# Designing a minibinder against Staphylococcal accessory regulator Z

The target is Staphylococcal accessory regulator Z, from Fusobacterium.

Target sequence: MEVIKIDLLGYNLCVTAKKFSQLLTEKFKEYDITPEQWVIVRILFESDIQLSQKELAIKSQKDQNTVTAIIDKLEKKGYVERVKSNEDKRIFNIILKEKIKKNIKTLYEIDENLTKEICKNLTQVEVDNLEKSLKSLSNEIDIKLKTLREI

Starting binder sequence: MSEEGKEFLELLYRLAKRSILDGALKALEERGYSKEEIYRRLRKALGLEPNASERRVRFWAKVYIYEEERKE

Folding the sequences together gives this model.
Amino acid sequence: MEVIKIDLLGYNLCVTAKKFSQLLTEKFKEYDITPEQWVIVRILFESDIQLSQKELAIKSQKDQNTVTAIIDKLEKKGYVERVKSNEDKRIFNIILKEKIKKNIKTLYEIDENLTKEICKNLTQVEVDNLEKSLKSLSNEIDIKLKTLREI
Amino acid sequence: MSEEGKEFLELLYRLAKRSILDGALKALEERGYSKEEIYRRLRKALGLEPNASERRVRFWAKVYIYEEERKE
């Protein structure tokens, strides 16, 4: 069994994510949207079905209070609206409005181009391995959080 | 975009019936296309890399459908 050796991996993970978010924030300023808001908009656009706030929390990997706050801001900007579900009228589904839909292609291209730029010194193998590793770390973190929070 | 790619995207649009991508994909499977062949054709028609993820392919397919709907 091989012992896993790390140095500043956890610190570097956090700092790198924060730097990328700052970079996206700068590029998204002229479109009046934050990276956190963009994640919700993208998920709504990609979905073939209408999604509730609970479903958005699951798909975005954010807690429900965070998603509620994001949706409140998106609604104020006229980017989404809350509509009662036909299946369960106690649930609101979140619908994208044209004001933001017209910019989704551009926002996706900005996000993708920035991601490609920060990866320009990595090989395809390195990128693929990084994505695999991030998924594995994310899953293990979810398990640890569940255990620590013992609901 | 190639003529074959344009024809495939036009078929996709007709099957999507107002931006319902899953319905169009199912209809293509009923017409005899395998899932692998559908994504291979979509990657080429949409100008994506050959190893583009299914998520990325679905995103750009939805963009295509949205833009075609606006022409109507």

Every structure and outcome below is a computer prediction, and none has been confirmed by experiment.

## 1. Position 62

Problem: What does changing binder lysine 62 to tryptophan do?

Solution: The variant is predicted to bind far more weakly, so the starting binder remains the working design. Lys62, in the binder's fourth helix, rests against target Phe45 and Glu46 and forms a salt bridge with target Asp48. The bulky ring may not fit this arrangement, but the variant yields no reliable pose to check.

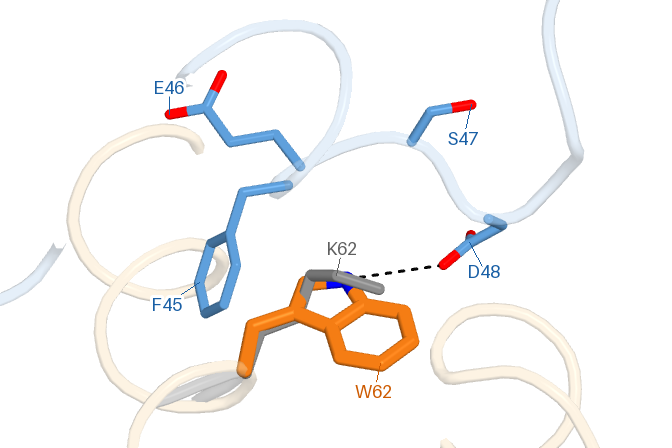
Binder lysine 62 to tryptophan, with the old side chain gray, the new one orange, and target Phe45, Glu46, Ser47 and Asp48 blue. The close-ups each come from a single predicted structure, whose polar contacts are dashed; the text goes by what most predictions agree on, which may be fewer bonds.

## 2. Positions 58 and 66

Problem: How does the binder respond to arginine 58 to lysine plus tyrosine 66 to phenylalanine, both in helix 4?

Solution: It ranks lower, and neither mutation is kept. Position 58 loses its salt bridge with target Asp48. Lacking a hydroxyl, Phe66 gives up the hydrogen bond to target Glu98 and lies against target Lys101 and Lys102. Either lost polar contact could be responsible.

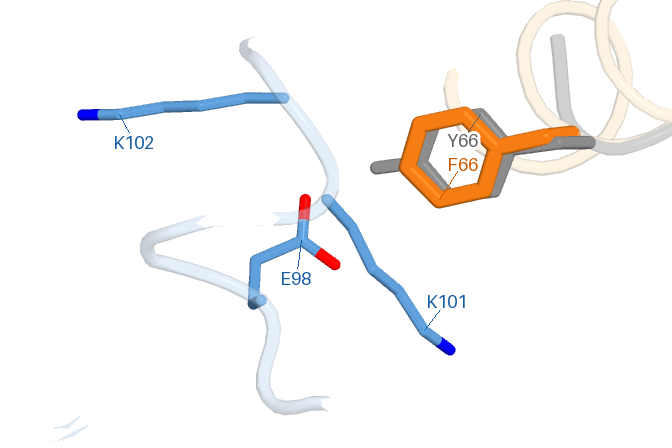
Binder tyrosine 66 to phenylalanine, with target Glu98, Lys101 and Lys102.

## 3. Positions 21 and 62

Problem: What follows from leucine 21 to asparagine, in a binder loop, together with lysine 62 to threonine?

Solution: The ranking hardly moves, and the working design stays. Thr62 loses the salt bridge with target Asp48 but still touches target Phe45 and hydrogen-bonds to its backbone, which may compensate. Position 21 only grazes the target with either side chain.

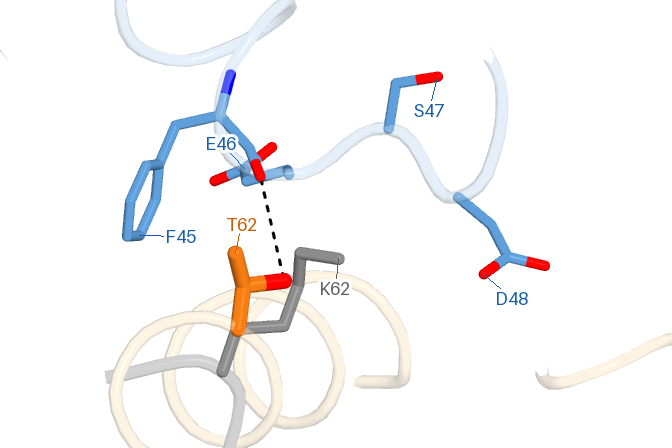
Binder lysine 62 to threonine, with target Phe45, Glu46 and Asp48.

## 4. Positions 22 and 62

Problem: How do the binder mutations aspartate 22 to asparagine and lysine 62 to arginine fare?

Solution: The predicted effect is neutral, and neither is retained. In the loop, Asn22 removes a negative charge close to target Asp48. Arg62 preserves the salt bridge to that residue and adds a hydrogen bond to the backbone of target Glu46. Both look helpful, so the contacts leave the lack of gain unexplained.

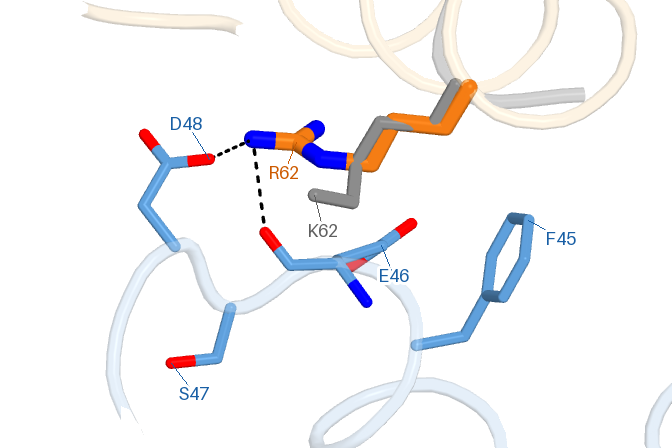
Binder lysine 62 to arginine, with target Phe45, Glu46 and Asp48.

## 5. Positions 58 and 62

Problem: What if the binder combines arginine 58 to phenylalanine with lysine 62 to asparagine?

Solution: This variant is expected to be a much weaker binder and is dropped. Both original residues form salt bridges with target Asp48, and both replacements are uncharged. Losing the two together may be costly, though no dependable pose is available to support that reading.

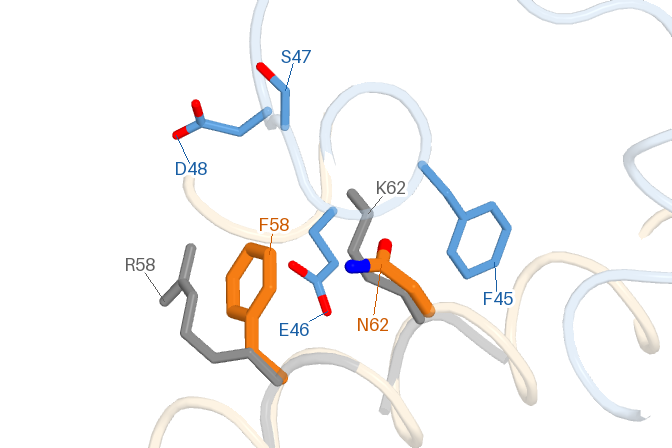
Binder arginine 58 to phenylalanine and lysine 62 to asparagine, with target Phe45, Glu46 and Asp48.

## 6. Position 66

Problem: What is the effect of changing binder tyrosine 66 to tryptophan?

Solution: The predicted effect is negative, so tyrosine stays. Trp66 still leans on target Lys101 but loses both the packing and the hydrogen bond with target Glu98. As with phenylalanine, an aromatic ring seems insufficient without a well-placed hydroxyl to meet the carboxylate.

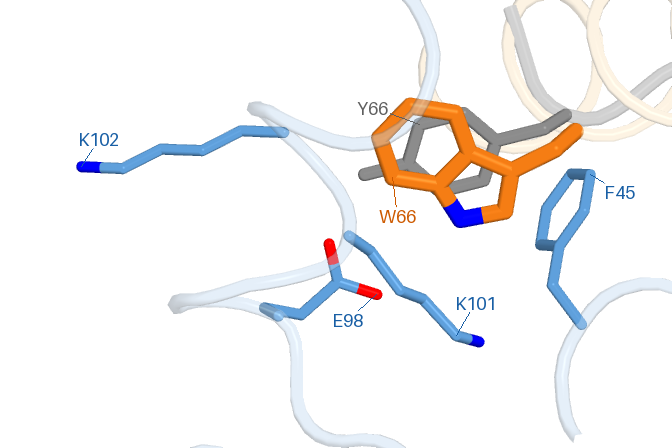
Binder tyrosine 66 to tryptophan, with target Phe45, Glu98, Lys101 and Lys102.

## 7. Positions 21 and 63

Problem: What comes of pairing binder leucine 21 to asparagine with valine 63 to phenylalanine, in helix 4?

Solution: The variant is predicted to bind more tightly and becomes the working design. Phe63 keeps valine's contacts with target Phe45 and Lys105 and also reaches target Ile104, plausibly filling a hydrophobic patch more fully.

The pose shifts as well. The backbone of binder Ala24 and Leu25 now hydrogen-bonds to target Asp48, while binder Lys62 loses its salt bridge there. Asn21 only brushes target Ile49 and Gln50, but the two mutations arrive together, so neither can take sole credit.

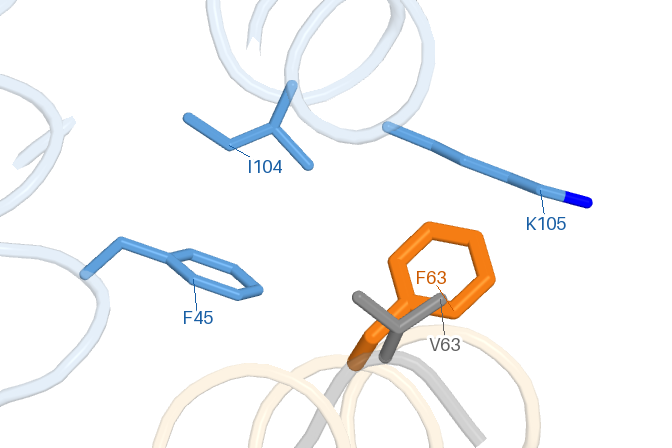
Binder valine 63 to phenylalanine, with target Phe45, Ile104 and Lys105.

## 8. Positions 59 and 66

Problem: How does the binder take phenylalanine 59 to tyrosine plus tyrosine 66 to aspartate?

Solution: It ranks far lower, and both mutations are discarded. Phe59, in helix 4, nestles among target Phe45, Glu46, Ile104 and Tyr108, where a hydroxyl may be hard to bury. Asp66 would remove a ring and bring negative charge toward target Glu98. With no trustworthy pose, both explanations remain conjecture.

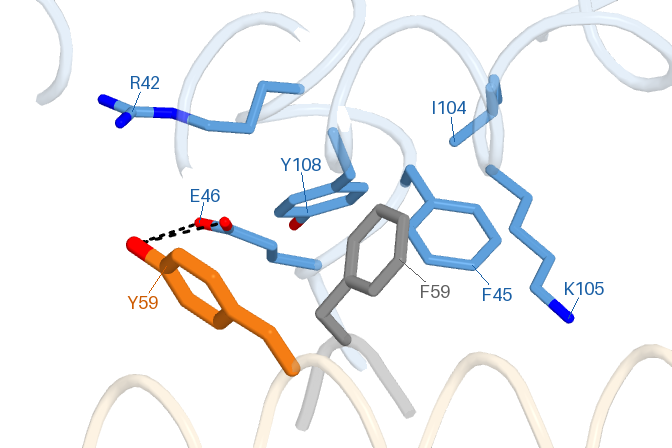
Binder phenylalanine 59 to tyrosine, with target Phe45, Glu46, Ile104 and Tyr108.

## 9. Positions 21 and 63

Problem: What happens with binder asparagine 21 to threonine and phenylalanine 63 to histidine?

Solution: The predicted effect is strongly negative, leaving the working design as it is. His63 no longer reaches target Ile104, and its smaller, more polar ring probably suits that patch poorly. Meanwhile, target Asp48 switches its hydrogen bonds from the backbone of binder residues 24 and 25 to that of 21 and 22. Either change could contribute.

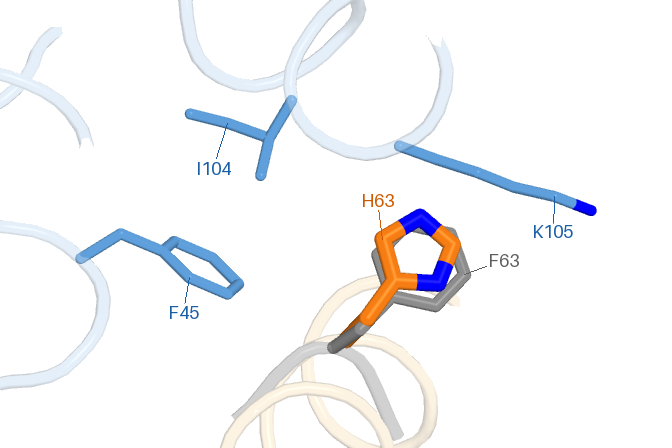
Binder phenylalanine 63 to histidine, with target Phe45, Ile104 and Lys105.

## 10. Position 58

Problem: What does binder arginine 58 to phenylalanine do on its own?

Solution: The variant is predicted to bind more weakly and is set aside. Phe58 lies against target Glu46, which arginine only skims in the working design. However, binder Ala24 and Leu25 lose their backbone bonds to target Asp48, with binder Ile20 and Asn21 taking over. That rearrangement may outweigh the added packing.

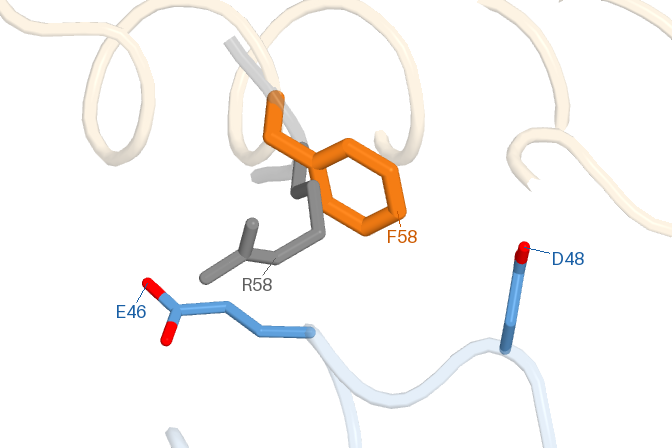
Binder arginine 58 to phenylalanine, with target Glu46 and Asp48.

## 11. Position 59

Problem: How does changing binder phenylalanine 59 to methionine turn out?

Solution: The result is expected to be a weaker binder, so phenylalanine remains. Met59 touches target Phe45, Glu46 and Tyr108 but misses Ile104, suggesting that a flexible chain fills this site less well than a ring. The backbone bonds from binder Ala24 and Leu25 to target Asp48 also disappear, although binder Lys62 regains its salt bridge.

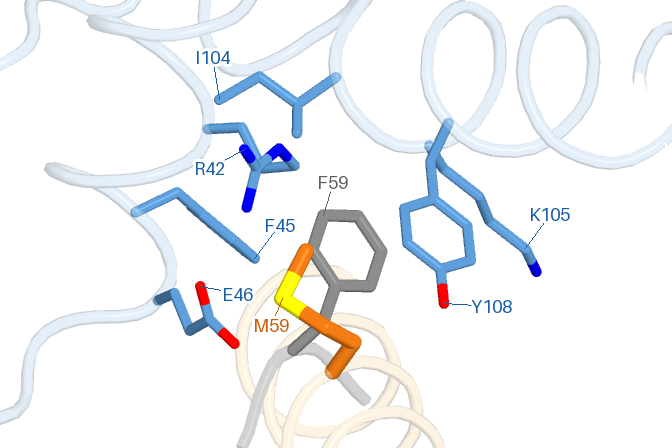
Binder phenylalanine 59 to methionine, with target Phe45, Glu46, Ile104 and Tyr108.

## 12. Positions 25 and 63

Problem: What about leucine 25 to isoleucine, in the binder's second helix, with phenylalanine 63 to tyrosine?

Solution: The variant ranks about level and is not adopted. Ile25 keeps the backbone bond to target Asp48, though it loses the packing there. Tyr63 covers target Phe45, Ile104 and Lys105 just as phenylalanine does, so this site appears to tolerate a hydroxyl on the ring.

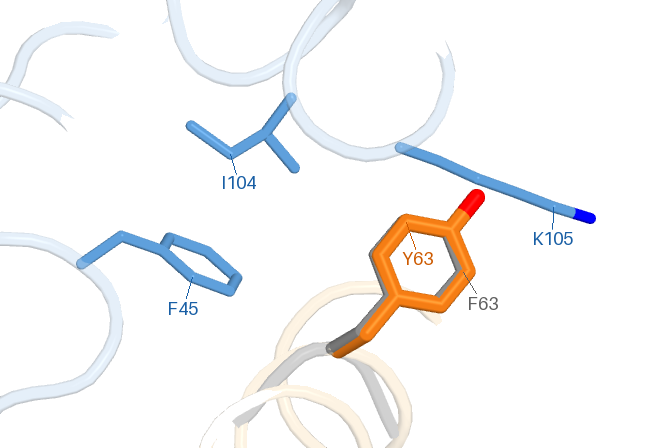
Binder phenylalanine 63 to tyrosine, with target Phe45, Ile104 and Lys105.

## 13. Position 70

Problem: What results from arginine 70 to glutamine, near the binder's C-terminus in helix 4?

Solution: Predicted binding is essentially unchanged, and arginine stays. Both side chains make only glancing contact with target Glu98, so the positive charge probably contributes little at this edge of the interface.

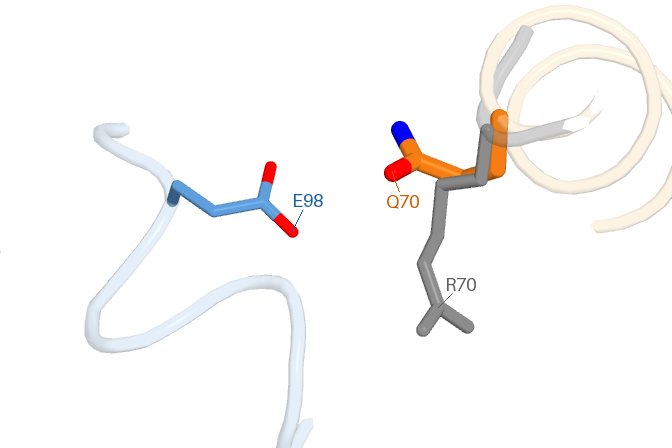
Binder arginine 70 to glutamine, with target Glu98.

## 14. Position 62

Problem: What does binder lysine 62 to tryptophan do in the current working design?

Solution: The variant ranks higher, and the mutation is carried forward. Trp62 retains lysine's packing against target Phe45 and Glu46 and its hydrogen bond to the backbone of target Ser47. It adds contact with target Asp48, and both it and binder Arg58 now hydrogen-bond to the backbone of target Glu46.

The same mutation ranks far lower in variant 1. A likely explanation is that the shifted pose from variant 7 accommodates the broad indole ring, and lysine no longer has a salt bridge to lose.

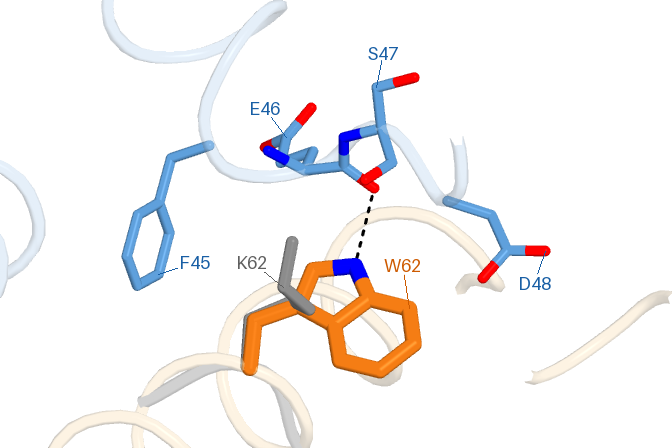
Binder lysine 62 to tryptophan, with target Phe45, Glu46, Ser47 and Asp48.

## 15. Positions 59 and 66

Problem: How do binder phenylalanine 59 to leucine and tyrosine 66 to methionine fare together?

Solution: The variant is predicted to bind much more weakly and is dropped. The replacements are hydrophobic, but they remove the rings that meet target Phe45, Tyr108 and Lys101, along with the hydroxyl that bonds to target Glu98. Shape and hydrogen bonding may both matter, though the pose is too uncertain to tell.

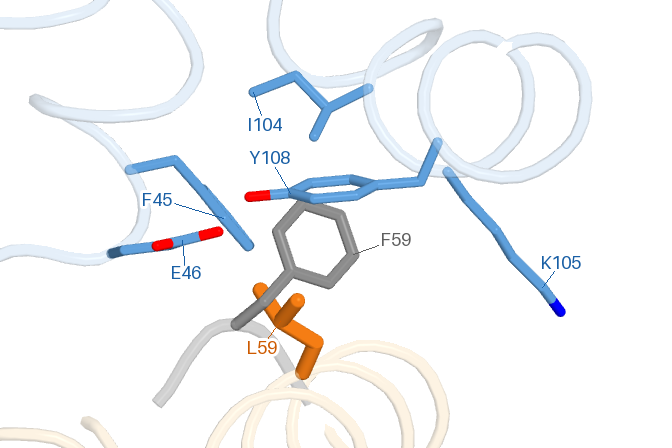
Binder phenylalanine 59 to leucine, with target Phe45, Glu46, Ile104 and Tyr108.

## 16. Positions 62 and 66

Problem: What if binder tryptophan 62 to tyrosine accompanies tyrosine 66 to aspartate?

Solution: The variant ranks far lower, and neither mutation is kept. No credible pose emerges. Tyr62 offers a smaller ring to target Phe45, Glu46 and Asp48, while Asp66 may repel target Glu98. Aspartate also features in variant 8, but it is never tested alone.

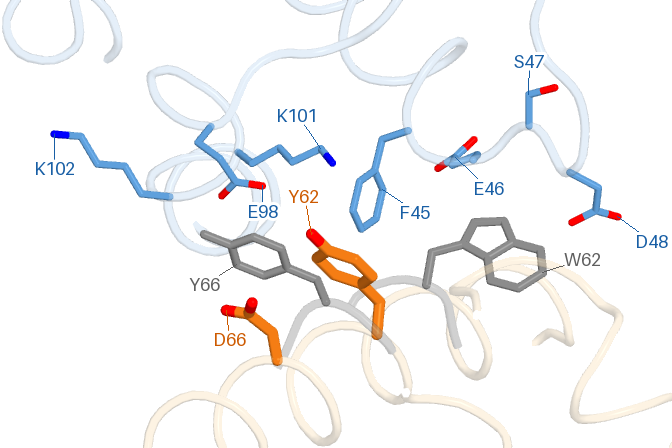
Binder tryptophan 62 to tyrosine and tyrosine 66 to aspartate, with target Phe45, Glu46, Asp48, Glu98 and Lys101.

## 17. Position 58

Problem: What is the effect of changing binder arginine 58 to histidine?

Solution: A far weaker binder is expected, so arginine is retained. In the working design, Arg58 rests on target Glu46 and hydrogen-bonds to its backbone. Histidine is shorter and mostly neutral, so it may lack the reach and charge for this acidic region, but the variant cannot be placed reliably enough to check.

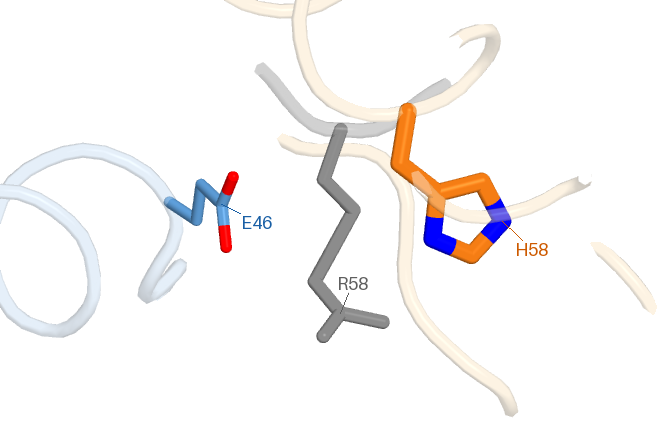
Binder arginine 58 to histidine, with target Glu46.

## 18. Position 20

Problem: What follows from isoleucine 20 to lysine, in the binder's loop?

Solution: The predicted effect is positive, and the mutation joins the working design. Lys20, like isoleucine, scarcely meets target Gln50, so the benefit seems indirect. Binder Asp22 loses an unfavorable approach to target Glu87 and now lies against target Gln50, hydrogen-bonding to its backbone. Binder Gly23 gains a backbone-to-backbone bond with target Asp48.

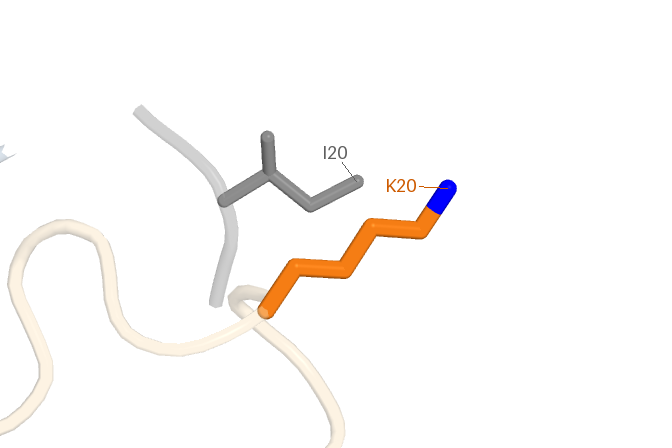
Binder isoleucine 20 to lysine, with the old binder overlaid on the new pose and no target residue near enough to draw.

## The final design

Variant 18 is the best overall and ranks far higher than the start. It carries isoleucine 20 to lysine, leucine 21 to asparagine, lysine 62 to tryptophan and valine 63 to phenylalanine, and its interface is predicted with confidence.

Final binder sequence: MSEEGKEFLELLYRLAKRSKNDGALKALEERGYSKEEIYRRLRKALGLEPNASERRVRFWAWFYIYEEERKE

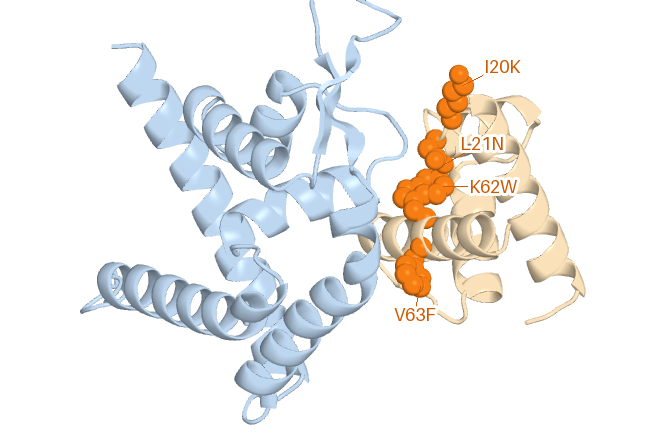
The whole final complex, with the target pale blue, the binder pale orange and the side chains that differ from the start as orange spheres.

## What this target wants from a binder

The predictions favor an aromatic face on binder helix 4. Phenylalanine at 59 and phenylalanine or tyrosine at 63 cover target Phe45 and Ile104. Tyrosine at 66 supplies a ring for target Lys101 and a hydroxyl for target Glu98. Tryptophan at 62 is favored with binder Asn21 and Phe63 in place, but strongly disfavored in the starting design.

Around this core, the predictions prefer arginine at binder position 58, beside target Glu46, and lysine at 20, apparently for its effect on the loop. In the best design, the backbone of binder residues 23 to 26 holds target Asp48. Binder Trp60 lies against target Lys105 and Tyr108, and binder Arg55 and Arg56 pair with target Glu46 and Glu112, though these three binder positions are untested.

The single mutations to avoid are phenylalanine or histidine at binder position 58, methionine at 59 and tryptophan at 66. Histidine at 63 and the other replacements tried at 58, 59 and 66 also look unfavorable, but that evidence comes only from paired mutations.